The target was the ascorbate-specific phosphotransferase enzyme IIB component from the Terrabacteria group.

Target sequence: MLQILTVCGAGLGSSFACQMSVDAVLKELGVEAKLDHTDISSVGGAKADIILSGKNFEKQFERYTLDCPTIFLDRLVDKNEIKEKLTPVLKDLGVL

Starting minibinder sequence: SNEDDAMVRFYDEFFRDIRRKMSRREFRRQVRGAIADFRRSEPIDDNRELARRLIRVAERMLQ

Predicted structure:
């Protein structure tokens, strides 16, 4: 099952809000995935097929060696932005 | 919308759940952090109202 992790804020509240928006987009697209959220300090040990984060964290991600696509969002709960950026990644992974 | 209504309820439940799992000081820090992140990340169009509703959920947790 596809695993998607959201790390869209310094804490859990923003990352969970982002997770809820990703869930809404996946339901619209008809894609099944296991969703989870975490904070930026825990992302280096996480295992996921796709990571979504905030654009303000892009520099911090440079310290991590991640083996999956990472999407950087300008806005936390913008379903249009999430759909626009997530769709090509899902197609590349063969789940769309 | 029904989807937005559900998201607002889930966010309220999320905060109530983590409130039981940490100190009051740590919980309030998490809530304030979420509000700051939403304000920094200004949504547009239809997402603006949803973001305002989610911020109000977080603000109620500080009362």
């Amino acid at each position: 099952m596809l695993q998607i992790l959201t790390v869209c804020g310094a804490g859990l509240g923003s990352s969970f809000a982002c997770q809820m928006s990703v869930d809404a987009v996946l339901k619209e697209l008809g894609v099944e995935a296991k969703l989870d959220h975490t904070d930026i300090s825990s992302v280096g040990g996480a295992k996921a097929d796709i990571i979504l984060s905030g654009k303000n964290f892009e520099k911090q991600f440079e310290r991590y060696t991640l083996d999956c696509p990472t999407i950087f969002l300008d806005r936390l709960v913008d379903k249009n932005e999430i759909k626009e950026k997530l769709t090509p990644v899902l197609k590349d992974l063969g789940v769309l | 919308s029904n989807e937005d209504d559900a998201m607002v309820r889930f966010y309220d439940e999320f905060f109530r759940d983590i409130r039981r799992k940490m100190s009051r000081r740590e919980f309030r820090r998490q809530v304030r952090g979420a509000i700051a992140d939403f304000r920094r990340s200004e949504p547009i169009d239809d997402n603006r109202e949803l973001a305002r509703r989610l911020i109000r959920v977080a603000e109620r947790m500080l009362q």

All structures and changes in binding described here were predicted by computation, and none was measured.

The first design put leucine in place of the binder's Glu3, methionine in place of Phe10 and glutamine in place of Phe38. On the target, Glu3 had formed a salt bridge with Lys79, Phe10 had grazed Phe16 and Met20, and Phe38 had rested against Ala17 and Val77. The combination was predicted to weaken binding sharply. Met10 made closer contact, but the salt bridge disappeared and Gln38 kept only Val77. Losing a charge pair and bringing an amide to a nonpolar patch probably outweighed any gain.

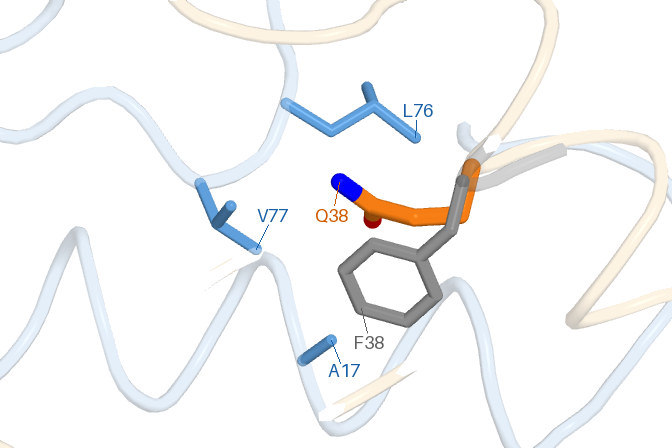
Glutamine (orange) in place of Phe38 (gray), with target Ala17, Leu76 and Val77 (blue). Each close-up shows one of several predicted models, with close polar atoms joined by dashes; the text counts only contacts that most of the models share.

Again from the starting sequence, histidine went in place of Tyr11, alanine in place of Gly33 and leucine in place of Phe38. Tyr11 had hydrogen-bonded to the target's Gly13 backbone while covering Gly13, Phe16, Ala17 and Met20; Gly33 had brushed Ser14, and Phe38 had met Ala17 and Val77. This was predicted to be very harmful. No reliable bound arrangement emerged, perhaps because smaller side chains could not fill the space left by two large rings.

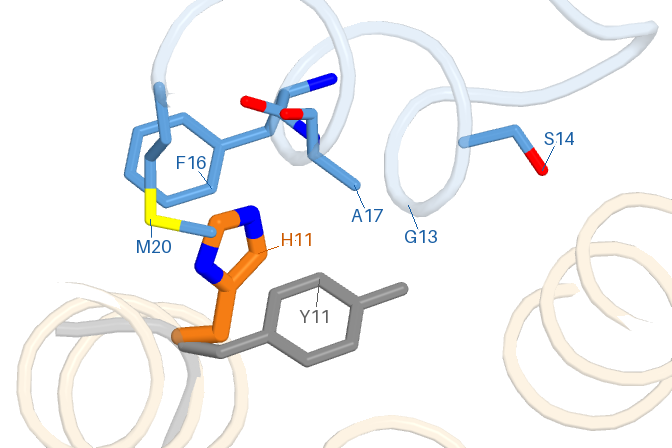
Histidine in place of Tyr11, overlaid on the earlier pose, with target Gly13, Ser14, Phe16, Ala17 and Met20.

Next came tyrosine in place of Phe14, leucine in place of Ala34 and glutamate in place of Asp37. Phe14 had lain against target Leu12, Gly13 and Phe16, Ala34 had touched Gly13, and Asp37 had hydrogen-bonded to Ser14. Binding was predicted to weaken greatly, and the binder's placement became uncertain. Every replacement added bulk, which suggested crowding around the target's Gly13.

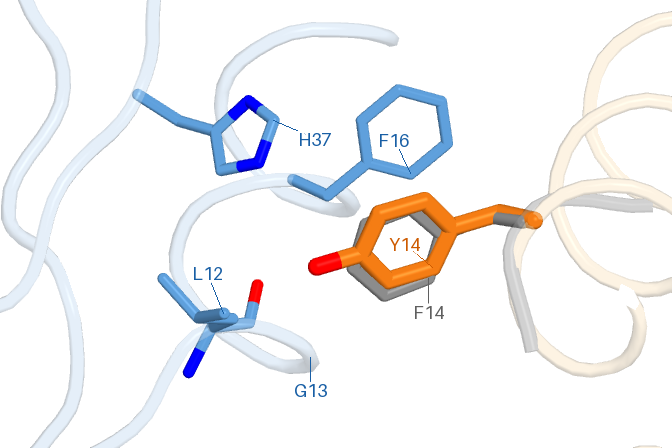
Tyrosine in place of Phe14, overlaid on the earlier pose, with target Leu12, Gly13, Phe16 and His37.

Another design carried alanine in place of Phe10, phenylalanine in place of Tyr11 and aspartate in place of Asn47. Phe10 had been peripheral, whereas Tyr11 and Asn47 had hydrogen-bonded to target Gly13 and Asp78, respectively. The set was predicted to be harmless but no improvement, and was not kept. Phe11 lost the hydrogen bond and the contact with target Phe16, while Asp47 gained a backbone hydrogen bond with target Arg75 and the binder's Leu54 met target Val77. Gains and losses may have cancelled.

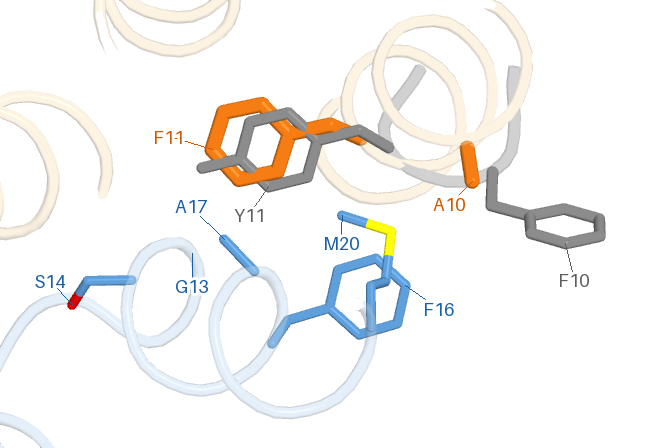
Phenylalanine in place of Tyr11 and alanine in place of Phe10, with target Gly13, Ser14, Phe16, Ala17 and Met20.

Histidine in place of Phe14 was paired with arginine in place of Gln63. Phe14 had covered target Leu12, Gly13 and Phe16, while Gln63 had no lasting partner. The pair was predicted to be severely harmful, leaving no well-defined complex. Histidine was the likelier cause, since its small, polar ring is a poor match for leucine and phenylalanine.

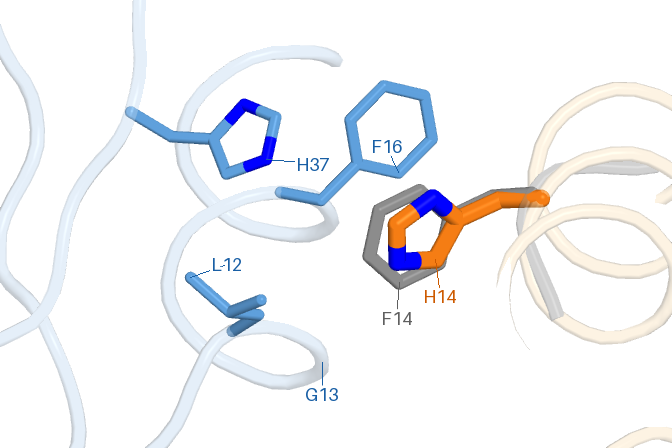
Histidine in place of Phe14, overlaid on the earlier pose, with target Leu12, Gly13, Phe16 and His37.

Aspartate then went in place of Phe10, which had skimmed target Phe16 and Met20, and leucine in place of Ile18, which had made no consistent contact. These replacements were predicted to strengthen binding greatly, and this became the working design. Asp10 stayed peripheral and Leu18 just reached target Leu12. The binder's Ser41 gained contact with target Arg75, while Asn47 lost its hydrogen bond to target Asp78. Such small shifts did not explain the gain, and neither replacement could be credited alone.

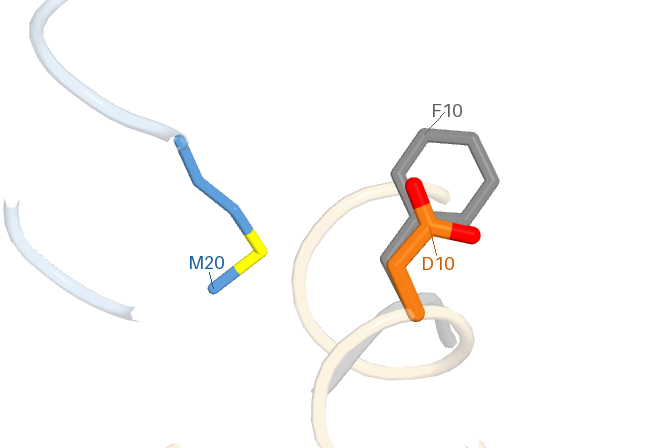
Aspartate in place of Phe10, with target Met20.

On that background, phenylalanine went in place of Tyr11, leucine in place of Phe14 and tyrosine in place of Phe38. Tyr11 had bonded to the target's Gly13, Phe14 had touched its Leu12, Gly13, Phe16 and His37, and Phe38 its Ala17, Leu76 and Val77. The prediction was for much weaker binding, with no dependable placement. Although each exchange was fairly conservative, this surface seemed to need particular side-chain shapes.

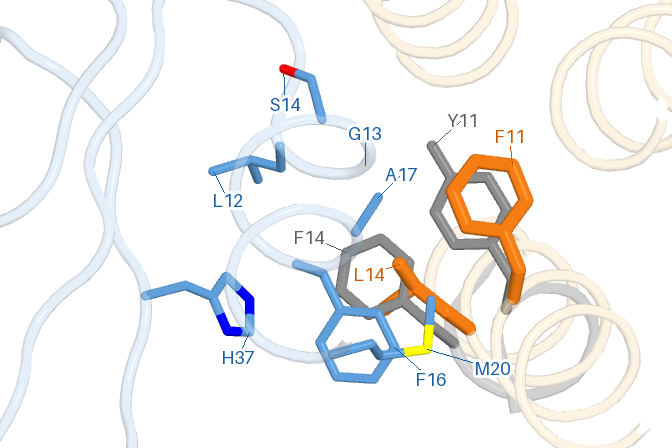
Phenylalanine in place of Tyr11 and leucine in place of Phe14, with target Leu12, Gly13, Phe16, Ala17 and Met20.

The next design had glutamate in place of Asp37, threonine in place of Ser41 and valine in place of Leu54. On the target, Asp37 had hydrogen-bonded to Ser14 and the Ala10 backbone, Ser41 had leaned on Arg75 and Leu76, and Leu54 had grazed Met20 and Val77. Together they were predicted to be very harmful. The complex was poorly defined, possibly because glutamate's extra methylene pushed the carboxylate past its partners.

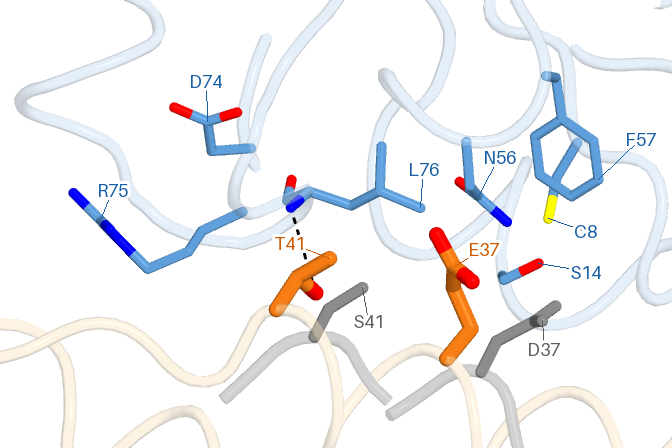
Glutamate in place of Asp37 and threonine in place of Ser41, with target Ser14, Arg75 and Leu76.

Phenylalanine in place of Tyr11, the hydrogen-bond partner of target Gly13, was combined with leucine in place of Ile44, which had rested against target Arg75. Binding was predicted to weaken markedly. Leu44 kept that contact, but Phe11 lost the bond and no longer lay against target Phe16. The missing hydroxyl was a plausible cause, though its earlier removal had been tolerated, so the accompanying replacements evidently mattered.

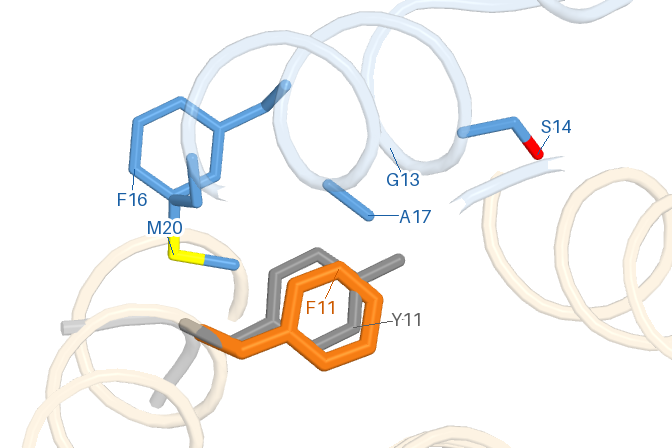
Phenylalanine in place of Tyr11, with target Gly13, Ser14, Phe16, Ala17 and Met20.

Aspartate in place of Phe14 and tyrosine in place of Phe38 altered the rings facing the target's Leu12 and Val77 patches, respectively. This design was predicted to be highly harmful, and its binding geometry was unresolved. Burying a charge or a hydroxyl against nonpolar groups costs hydration, which may have been the trouble.

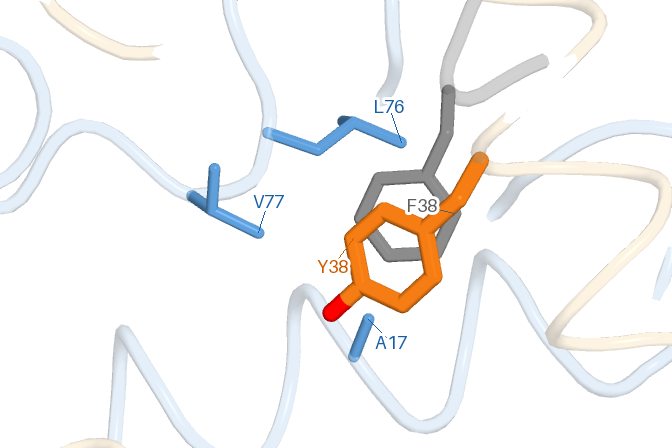
Tyrosine in place of Phe38, with target Ala17, Leu76 and Val77.

Threonine was then put in place of Asp4, glutamate in place of Tyr11 and glutamine in place of Phe14. Asp4 had formed a salt bridge with target Lys79, and both rings had covered target Gly13 and Phe16. A large weakening of binding was predicted. No trustworthy complex resulted, presumably because much of the hydrophobic contact had been removed along with a charge pair.

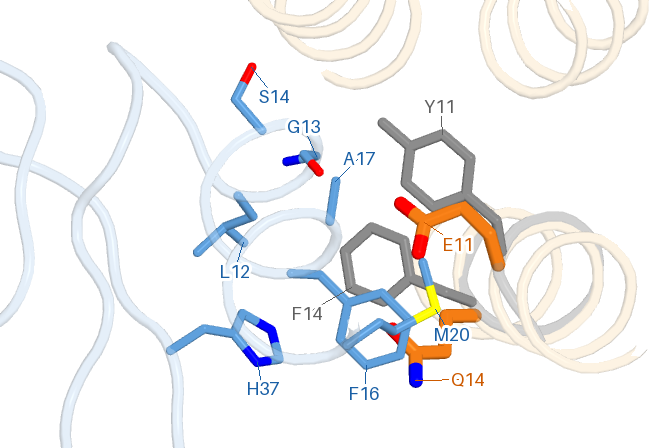
Glutamate in place of Tyr11 and glutamine in place of Phe14, overlaid on the earlier pose, with target Leu12, Gly13, Phe16 and Met20.

Phenylalanine in place of Met7 came with tryptophan in place of Ser41. Met7 had touched target Met20, and Ser41 target Arg75 and Leu76. The pair was predicted to be very harmful. Yet Phe7 added target Ser21, and Trp41 reached target Gly54, Asn56 and Phe57, hydrogen-bonding to Asn56. Asp4 lost its salt bridge to target Lys79, so the bulkier rings may have shifted the binder; broader contact was evidently not enough.

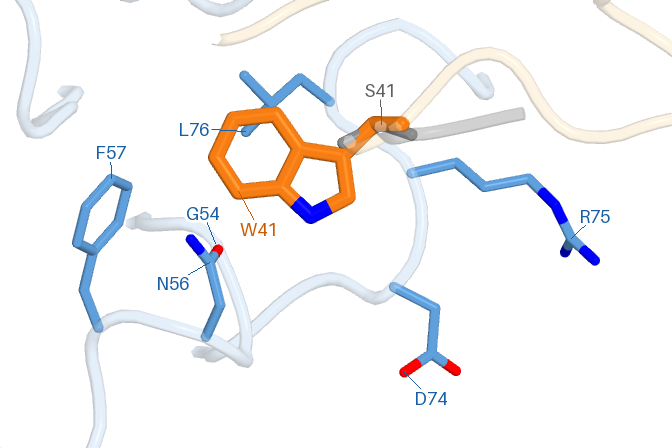
Tryptophan in place of Ser41, with target Gly54, Asn56, Phe57, Arg75 and Leu76.

Another design put isoleucine in place of Glu3, leucine in place of Asp37 and tyrosine in place of Ser41. On the target, Glu3 had paired with Lys79, Asp37 had bonded to Ala10 and Ser14, and Ser41 had met Arg75 and Leu76. Binding was predicted to weaken severely, with no settled orientation. Leucine cannot make aspartate's hydrogen bonds, a likely cost alongside the lost charge at position 3 and the bulk at 41.

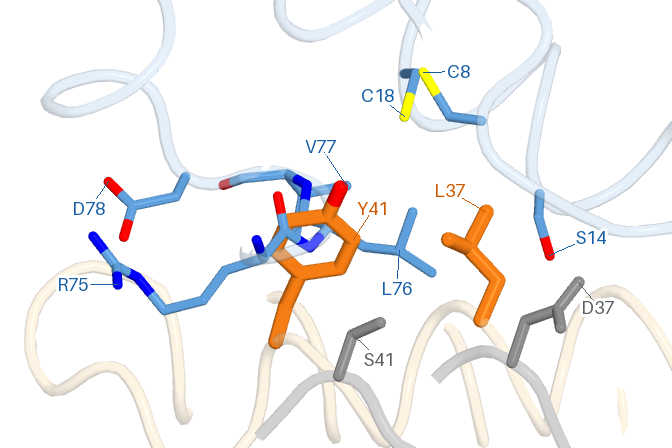
Tyrosine in place of Ser41 and leucine in place of Asp37, overlaid on the earlier pose, with target Ser14, Arg75 and Leu76.

Histidine went in place of both Ala34, which had sat against target Gly13, and Asp45, which had brushed target Asn80. This was predicted to be strongly harmful, and the binder could not be placed reliably. Glycine lets a helix approach closely, so histidine at 34, like leucine before it, probably lacked room.

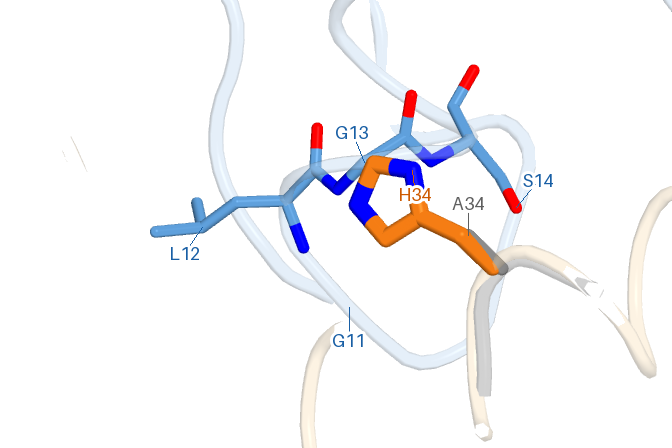
Histidine in place of Ala34, overlaid on the earlier pose, with target Gly11, Leu12, Gly13 and Ser14.

Next were glutamine in place of Met7, which had lain against target Met20, and aspartate in place of Glu42, which had only skimmed target Arg75. They were predicted to weaken binding, though less drastically. Gln7 kept its contact and hydrogen-bonded to target Ser21 and Lys79, but Asp42 had no steady partner. The binder's Ser41 and Ile44 also lost target Arg75, and Phe38 lost target Leu76, suggesting that a loosened loop outweighed the new bonds.

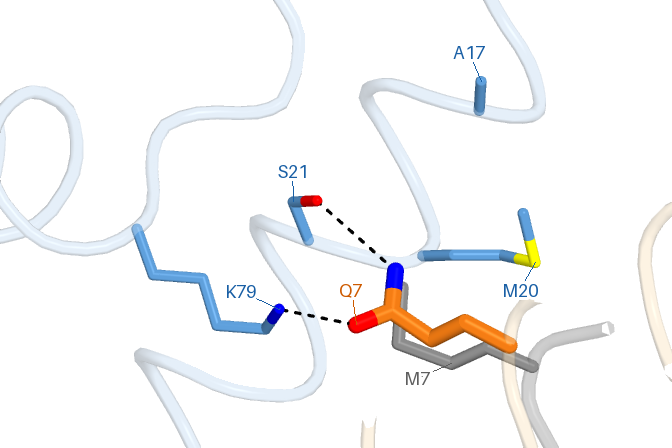
Glutamine in place of Met7, with target Ala17, Met20, Ser21 and Lys79.

Asparagine in place of Asp4 was combined with alanine in place of Gly33 and aspartate in place of Asn47. On the target, Asp4 had paired with Lys79, Gly33 had grazed Ser14 and Asn47 had touched Asp78. The set was predicted to be helpful and became the working design. Asn4 gave up the salt bridge, but Asp47 took it over and hydrogen-bonded to the target's Lys79 backbone, despite the like charge of nearby Asp78. Ala33 lightly touched target Ala10 and Ser14. The new hold on the lysine seemed the likeliest benefit, although it was not tested alone.

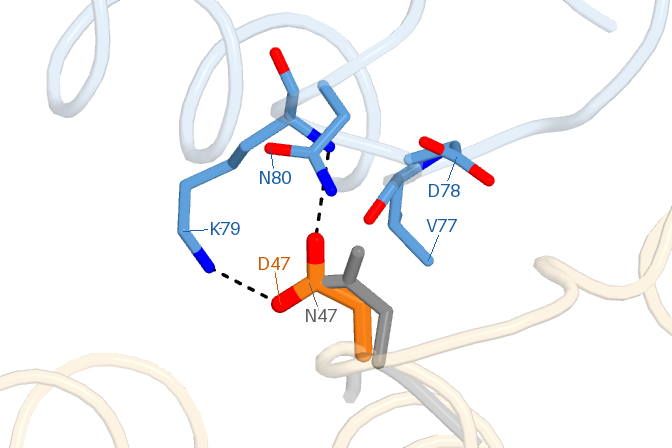
Aspartate in place of Asn47, with target Val77, Asp78, Lys79 and Asn80.

From there, alanine went in place of Asp10, at the fringe of target Phe16 and Met20, and serine in place of Gln30, which had hydrogen-bonded to the target's Leu12 backbone. Binding was predicted to weaken greatly. Ala10 remained peripheral, Ser30 touched target Gly11 without making the bond, and Asp37 and Ser41 lost their backbone bonds to target Ala10 and Leu76. Serine was perhaps too short, though losing Asp10 may also have mattered.

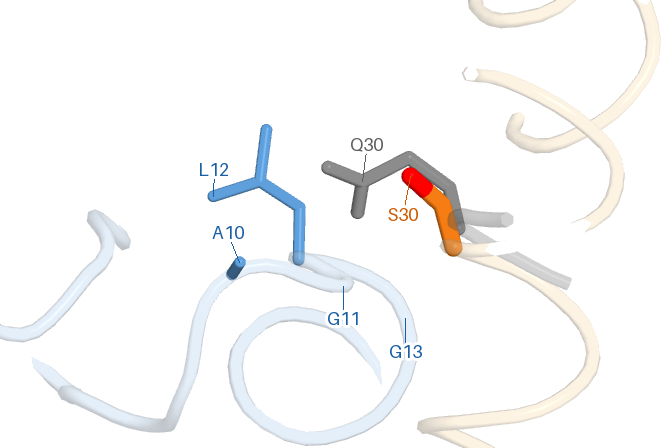
Serine in place of Gln30, with target Ala10, Gly11, Leu12 and Gly13.

Phenylalanine in place of Tyr11, tryptophan in place of Phe14 and lysine in place of Phe15 changed the rings gathered around target Gly13. The combination was predicted to be very harmful. With no credible bound structure, the cause was uncertain, but a larger ring and a new charge could each have disturbed this snug cluster.

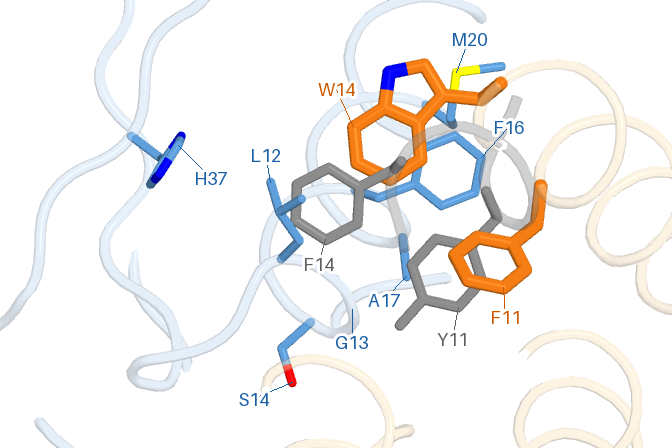
Phenylalanine in place of Tyr11 and tryptophan in place of Phe14, with target Leu12, Gly13, Phe16, Met20 and His37.

Tryptophan went in place of Asn4 and asparagine in place of Asp46, residues that had only brushed target Lys79 and Asn80, respectively. The pair was predicted to weaken binding sharply. Neither new side chain held a contact. The binder's Glu3 paired with target Lys79 but approached the like-charged target Glu28, while Asp37 lost target Gly9 and Ala10 and Ser41 lost target Arg75. The harm therefore appeared to be indirect.

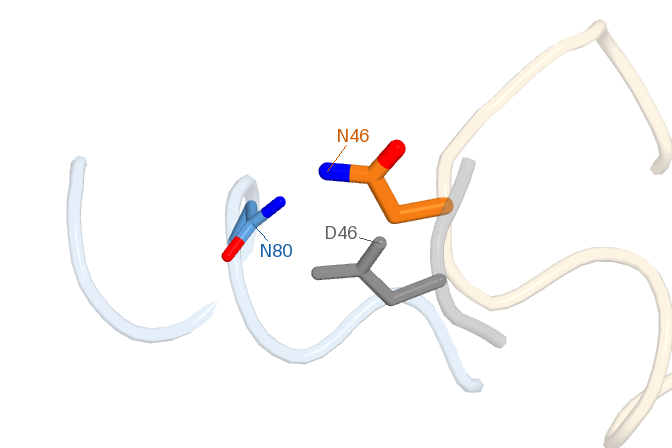
Asparagine in place of Asp46, with target Asn80.

The best design overall carried aspartate in place of Phe10 and leucine in place of Ile18, followed by asparagine in place of Asp4, alanine in place of Gly33 and aspartate in place of Asn47. It was predicted to bind far more strongly than the start, with a confidently modelled interface.

Final sequence: SNENDAMVRDYDEFFRDLRRKMSRREFRRQVRAAIADFRRSEPIDDDRELARRLIRVAERMLQ

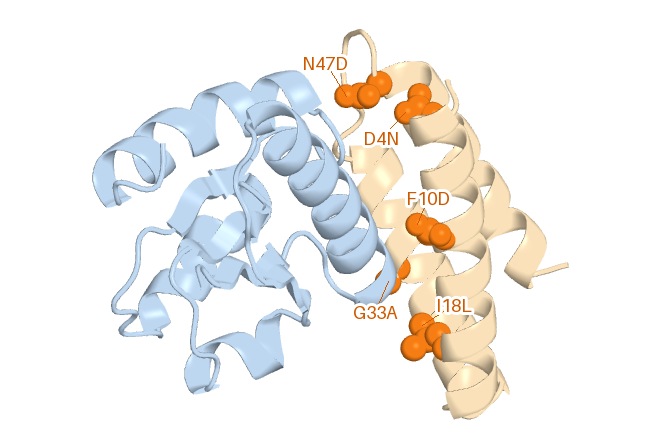
The final complex, with the target pale blue, the binder pale orange and side chains that differ from the start as orange spheres.

The predictions favored a binder that covered the target's helix from Leu12 to Met20 with Met7, Tyr11, Phe14 and Phe15, kept a small Ala34 against target Gly13, and laid Phe38 on target Ala17 and Val77. Around this core they favored polar groups of suitable reach: Tyr11 and Gln30 to the target's Gly13 and Leu12 backbones, and Asp37 to its Ala10 and Ser14. A compact Ser41, with Pro43 and Ile44, fitted the target's loop from Arg75 to Asp78, and an acid at 47 paired with its Lys79. Asp10 and Leu18 were favored as a pair, for unclear reasons.

The predictions went against designs that made the aromatic core more polar or reshaped it, enlarged positions 34 or 41, lengthened or removed the acid at 37, or shortened Gln30. Because replacements always came in groups, these preferences were inferences, best supported where different replacements at one position pointed the same way, as at Phe14.